# Reshaping a minibinder against a Corynebacterium DUF559 protein

Target, a DUF559 domain-containing protein from Corynebacterium: MRRAPLESWARAQILTADLPEITSVEPQVPVLGGSRRVDLMVNGFLVVETDGELKYDGSTGVAPTEQMRRDRERDRELSNAGIPRMHVTYGDLANVVKGESRFIRMLRETLQAHARRAA

Starting binder, 63 residues: PEEVIEKAAKEAKKQGVSEKIINKAKKLFYLSIEDGESDKELEIIFKLILNYLVALDEKAKQQ

Predicted complex (target, then binder):
Amino acid sequence: MRRAPLESWARAQILTADLPEITSVEPQVPVLGGSRRVDLMVNGFLVVETDGELKYDGSTGVAPTEQMRRDRERDRELSNAGIPRMHVTYGDLANVVKGESRFIRMLRETLQAHARRAA
Amino acid sequence: PEEVIEKAAKEAKKQGVSEKIINKAKKLFYLSIEDGESDKELEIIFKLILNYLVALDEKAKQQ
């Protein structure tokens, strides 16, 4: 079993928000010719990665040794390939102000910024 | 996955969460999960979704 609860939660928030900027959300998308798999891909281009391990008591865990090194390698590969991505934490998902999580606000702003560049 | 969710849904109803919010959480839960998650992970996901919907509707929390 390899799905993090944070990924499922992020997808649920996207479905709830029903942002007009979003045309598709795909989970577990292969990238880099199949050598890597990303948590979510929005609109066919924007990678959304959930960071951290969710514990039973609702806290996030940090693995500062081998996993931190692997996470940095993954991020460097995606960055070097020019793949745009957002990193989303438990705090981004949990922080709700006026009917919107910090994650949803960041996602909307990111998509709007990319739309301006494509224009 | 039904047994885990129904248990958590009954508890939420006892705590005063509206049926409308509980039903929305169930719908989102099934749309958001994928195969292979453990019962513990499924419970965590459902509770995260439920608590998120409650937070969006500031009046859904019990008095």

The site centres on a target helix running from Ala4 to Thr16, flanked by the N-terminus, Pro27 and the loop from Val96 to Ser101. The binder meets it with its second and third helices and the loop between them.

All structures and binding outcomes here come from prediction, and none is measured. Each step changes the binder and is compared with the parent, the best design so far.

## Step 1: E34Y/A55V

Binder loop residue Glu34 forms salt bridges with target Arg3 and Arg11 but sits near the like-charged Glu7. Ala55, in helix 3, touches target Val96. The changes are predicted to be tolerated, without gain, and the parent stays. Tyr34 hydrogen-bonds to target Glu7 and Arg11, perhaps offsetting the lost salt bridges, while Val55 keeps the same partner.

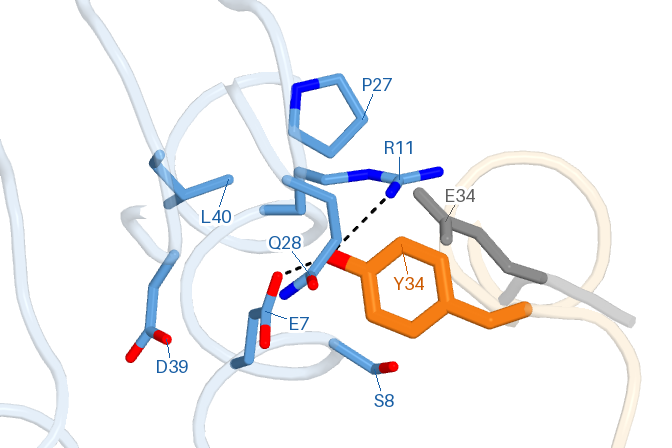
E34Y near target Glu7, Arg11 and Pro27, with the old side chain gray, the new one orange and target residues blue. Only one of the repeated predictions is pictured each time, with dashes for its possible hydrogen bonds; the description keeps to bonds found in a majority of the models.

## Step 2: K59Q

Lys59, late in binder helix 3, has no lasting contact with the target. Glutamine is predicted to improve binding and is carried forward. It hydrogen-bonds to the backbone of target Val96, Lys98 and Gly99. An amide can both donate and accept hydrogen bonds, which probably suits this exposed loop.

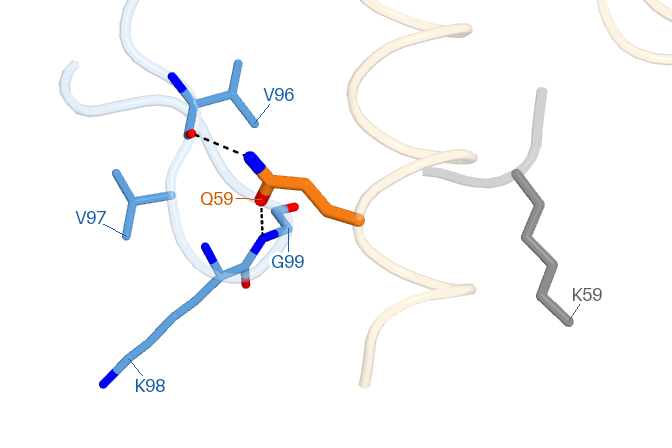
K59Q beside target Val96 to Gly99, with the old binder laid onto the new pose.

## Step 3: Y52F/L56F

In binder helix 3, Tyr52 lies against target Trp9, Gln13, Thr16 and Val96, and Leu56 against Gly99. The predicted effect is strongly negative, so the parent stands. No reliable pose emerges, and either the missing hydroxyl or the added bulk at 56 could be responsible.

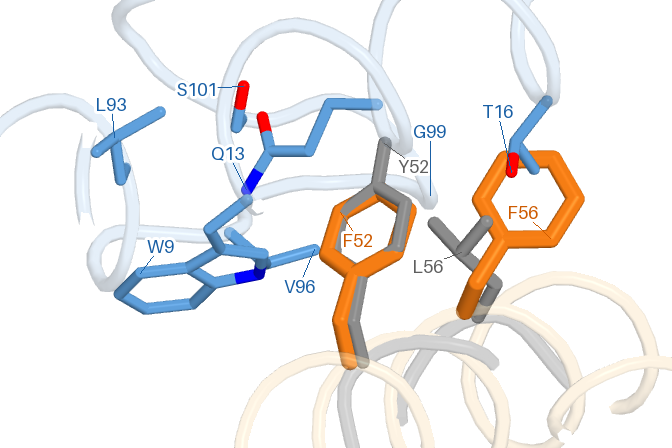
Y52F/L56F with target Trp9, Gln13, Val96 and Gly99.

## Step 4: S32A/I45T

Ser32, in binder helix 2, hydrogen-bonds to target Ser8 and the Ala12 backbone, while Ile45 in helix 3 rests on target Pro5 and Ser8. The predicted effect is neutral, and neither change is kept. Ala32 loses the hydrogen bonds and Thr45 only grazes its partners, suggesting that these interactions are dispensable here.

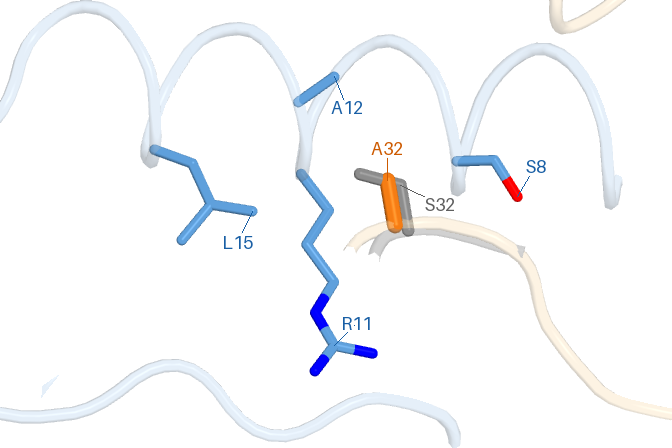
S32A among target Ser8, Arg11, Ala12 and Leu15.

## Step 5: E34K/E37K

In the binder loop, Glu34 pairs with target Arg11 and Glu37 hydrogen-bonds to target Ser8. The double lysine variant underperforms in silico and is dropped. Lys34 gains a salt bridge to target Glu7, but Lys37 finds no steady partner. Positive charge may sit poorly so near the target's arginines.

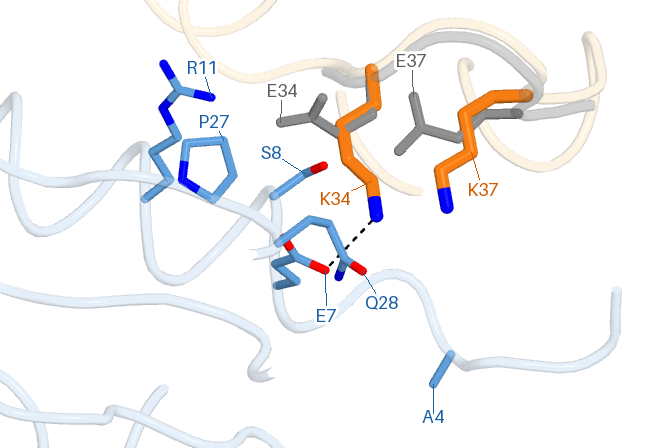
E34K/E37K near target Glu7, Ser8 and Arg11.

## Step 6: E34K/L53W

Binder Glu34 again starts beside target Glu7 and Arg11, and Leu53 in helix 3 just brushes target Thr16. This pair is predicted to impair binding and is set aside. Trp53 reaches Thr16 and Lys34 touches target Glu7 and Gln28, but binder Leu31 loses target Leu15. Lys34 is common to both setbacks, though never tested alone.

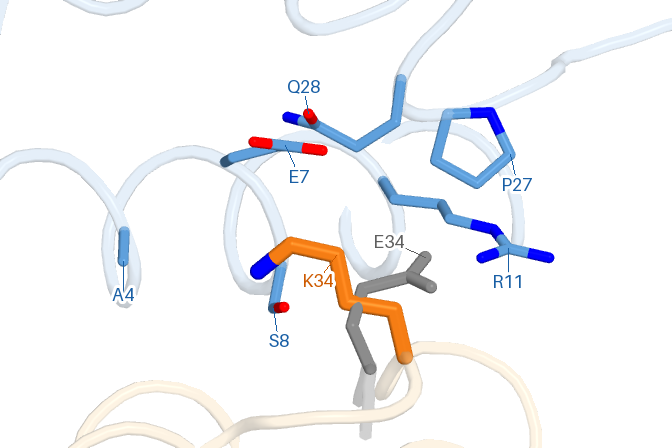
E34K near target Glu7, Arg11 and Gln28.

## Step 7: L48R/Q59E

Leu48, in binder helix 3, contacts target Met1 and Trp9, and Gln59 holds the backbone of the target's Val96 loop. The changes are predicted to destabilize the complex severely and are discarded. Arg48 forms a salt bridge with target Glu53, but binder Tyr52 loses target Trp9 and Glu59 makes none of the loop hydrogen bonds. Glutamate's inability to donate them may contribute.

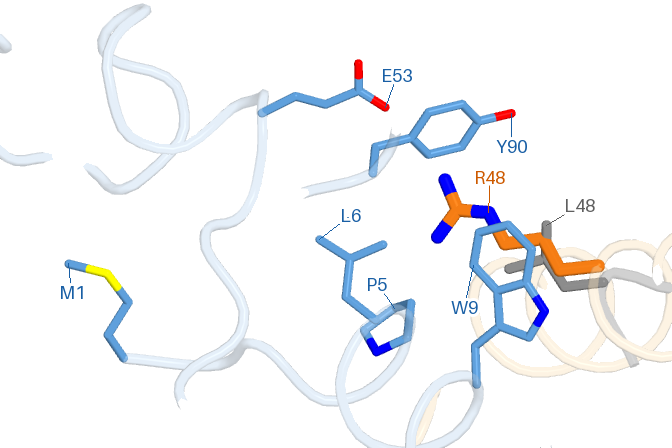
L48R with target Met1, Trp9, Glu53 and Tyr90.

## Step 8: E41R/L53K

Glu41, early in binder helix 3, pairs with target Arg2 and touches Pro5. Leu53 lies at the edge of target Thr16. The variant underperforms badly in silico, leaving the parent in place. It has no dependable pose. Repulsion between Arg41 and target Arg2 is plausible, but cannot be separated from the effect of Lys53.

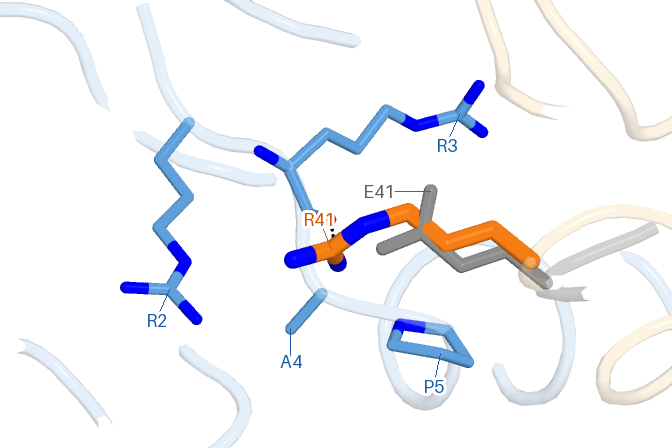
E41R near target Arg2, Arg3 and Pro5.

## Step 9: L28E/Y52F

Leu28, in binder helix 2, touches target Leu15, and Tyr52 spans target Trp9 to Val96. The pair is predicted to be highly damaging and is not kept. Again the binder cannot be placed with confidence. Phe52 has now appeared in two such results, although a charge against target Leu15 could also be costly.

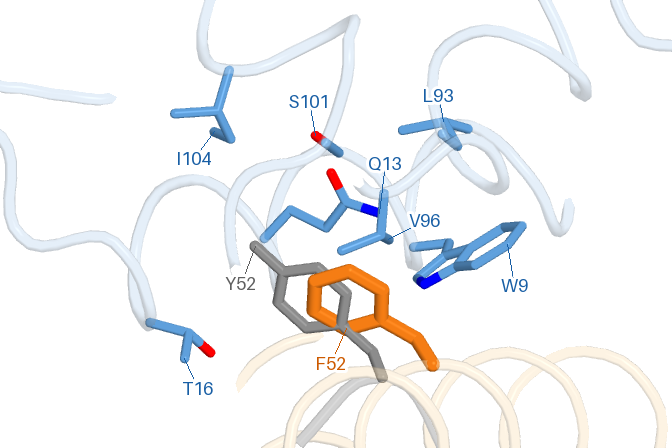
Y52F among target Trp9, Gln13, Thr16 and Val96.

## Step 10: E41D/I45T

Binder Glu41 contacts target Arg2 and Pro5, and Ile45 contacts target Pro5 and Ser8. The variant outperforms the parent in silico and replaces it. Asp41 stays on Pro5, Thr45 makes only glancing contact, and binder Leu48 now reaches Pro5 too. Smaller side chains may let helix 3 settle closer, though neither change is isolated.

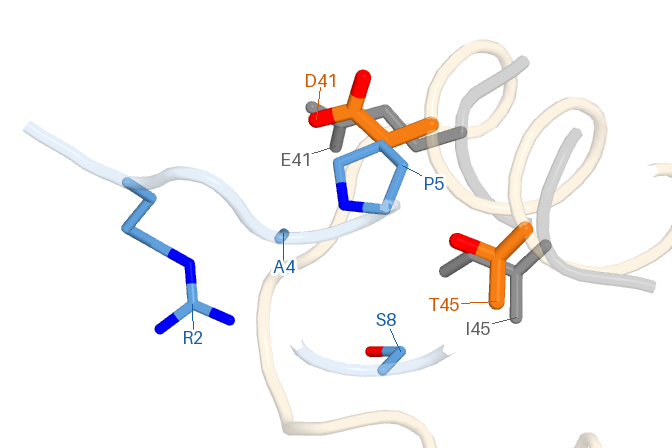
E41D/I45T beside target Arg2, Pro5 and Ser8.

## Step 11: L28Y/E34L

Binder Leu28 touches target Leu15, while Glu34 now lies on target Pro27, still near Glu7. The predicted effect is positive, and both changes pass into the parent. Tyr28 covers target Leu15 and Thr16, and Leu34 lies against target Pro27 and Gln28. Broader packing, relief of the repulsion with Glu7, or both could explain the gain.

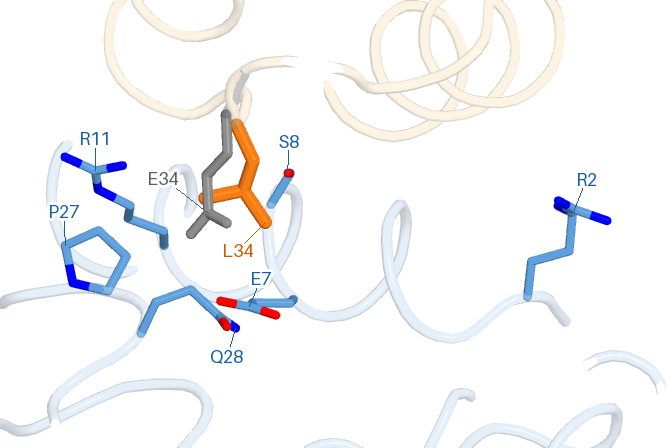
E34L near target Glu7, Arg11, Pro27 and Gln28.

## Step 12: L34E/Y52K

Binder Leu34 sits on target Pro27 and Gln28, and Tyr52 on target Trp9, Gln13 and Val96. These changes are predicted to impair binding severely, and the parent holds. No trustworthy pose remains. Earlier parents accommodated Glu34, so losing the ring at 52 is the likelier cause.

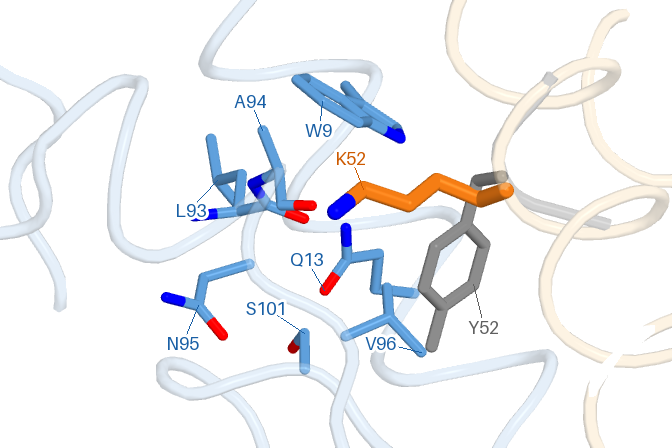
Y52K near target Trp9, Gln13 and Val96, with the variant laid onto the parent's pose.

## Step 13: D41E/L53Y

In this parent, binder Asp41 forms a salt bridge with target Arg2, and Leu53 skims target Thr16. The predicted effect is sharply negative, and both changes are dropped. Tyr53 hydrogen-bonds to Thr16, but Glu41 loses Arg2 and binder Ile44 loses target Met1. These shifts do not clearly explain so large a fall.

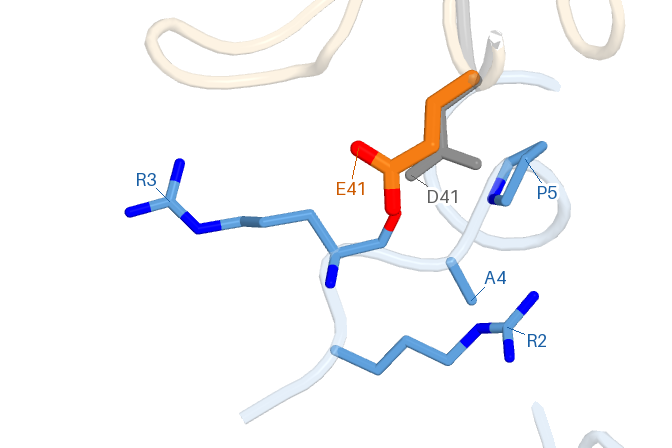
D41E beside target Arg2 and Pro5.

## Step 14: I44V/I49F

In binder helix 3, Ile44 touches target Met1 and Pro5, and Ile49 touches target Ala12. The pair is predicted to destabilize the complex greatly and goes no further. Phe49 adds contact with target Trp9, but Val44 disengages and binder Leu48 loses its backbone hydrogen bond to Trp9. The bulky ring may disturb how the helices fit together.

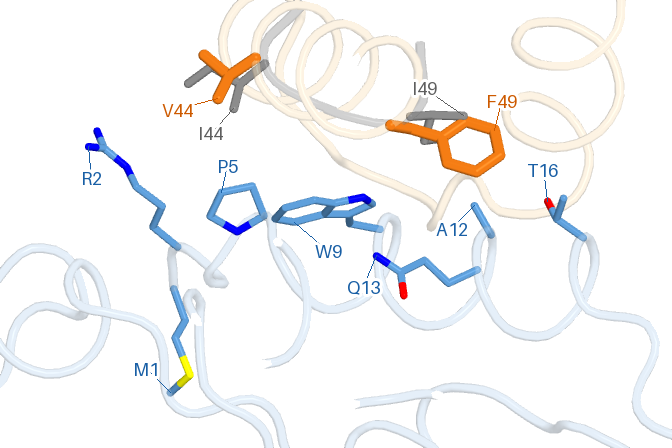
I44V/I49F with target Met1, Pro5, Trp9 and Ala12.

## Step 15: D41N/I44P

Binder Asp41 contacts target Arg2 and Pro5, and Ile44 contacts target Met1 and Pro5. The changes are predicted to be tolerated, but bring no gain and are not kept. Asn41 loses the salt bridge and Pro44 hardly reaches Pro5. Neither interaction seems essential, which points toward Phe49 as the trouble in step 14.

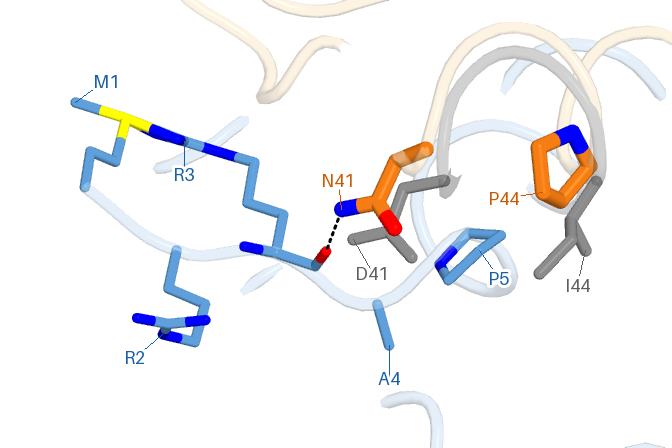
D41N/I44P near target Met1, Arg2 and Pro5.

## Step 16: L48V

Binder Leu48 nestles against target Met1, Pro5 and Trp9, with its backbone hydrogen-bonded to Trp9. This single change is predicted to be very damaging, so leucine stays. The variant has no convincing pose. Valine is shorter and less suited to a helix, and probably cannot fill this hydrophobic patch.

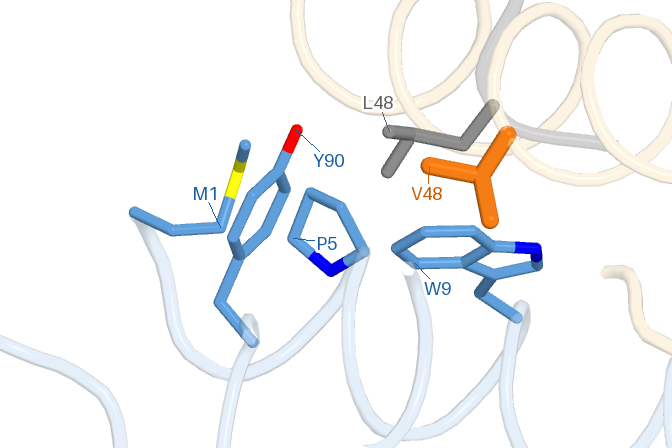
L48V near target Met1, Pro5 and Trp9, with the variant laid onto the parent's pose.

## Step 17: S32E/Y52L

Binder Ser32 lies close against target Ser8, Arg11 and Ala12, while Tyr52 contacts target Trp9, Gln13 and Val96. The variant falls far below the parent in silico and is discarded. Its placement is too uncertain to interpret. Glutamate may crowd the target helix, and leucine lacks tyrosine's broad ring.

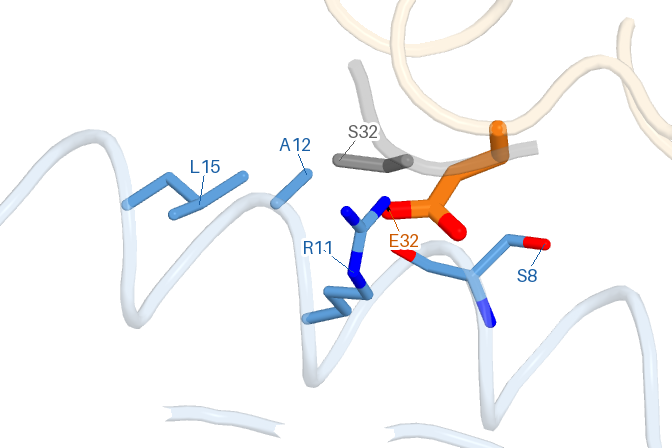
S32E among target Ser8, Arg11, Ala12 and Leu15.

## The resulting design

The best design comes from step 11 and carries L28Y/E34L/E41D/I45T/K59Q. It far outperforms the start in silico, with a confidently predicted interface.

Final binder: PEEVIEKAAKEAKKQGVSEKIINKAKKYFYLSILDGESDKDLEITFKLILNYLVALDEQAKQQ

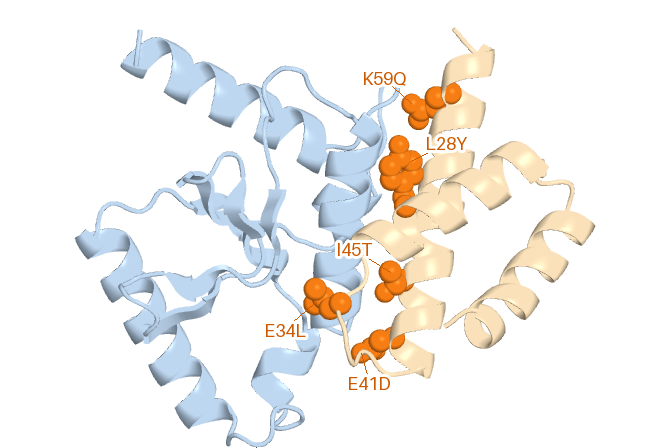
The final complex, with the target pale blue, the binder pale orange and side chains that differ from the start as orange spheres.

## What this target wants from a binder

The predictions favor a core of binder Leu48 and Tyr52 around target Trp9, with Gln59 hydrogen-bonding to the backbone of the target's Val96 loop. Single changes support leucine at 48 and glutamine at 59. Every replacement of Tyr52 loses the pose, though always alongside another change.

Around that core, they favor binder Tyr28 over target Leu15 and Thr16 together with a nonpolar Leu34 on target Pro27, and the compact pair Asp41 and Thr45 near target Pro5. A small residue suits binder position 32, while 44 and 55 appear more forgiving.

The predictions argue against shortening binder Leu48 and, less firmly because the changes come in pairs, against positive charge at 34, 37, 41 or 48, glutamate at 28, 32 or 59, and aromatic bulk at 49, 53 or 56. A new contact counts for little when the modelled fit around it suffers.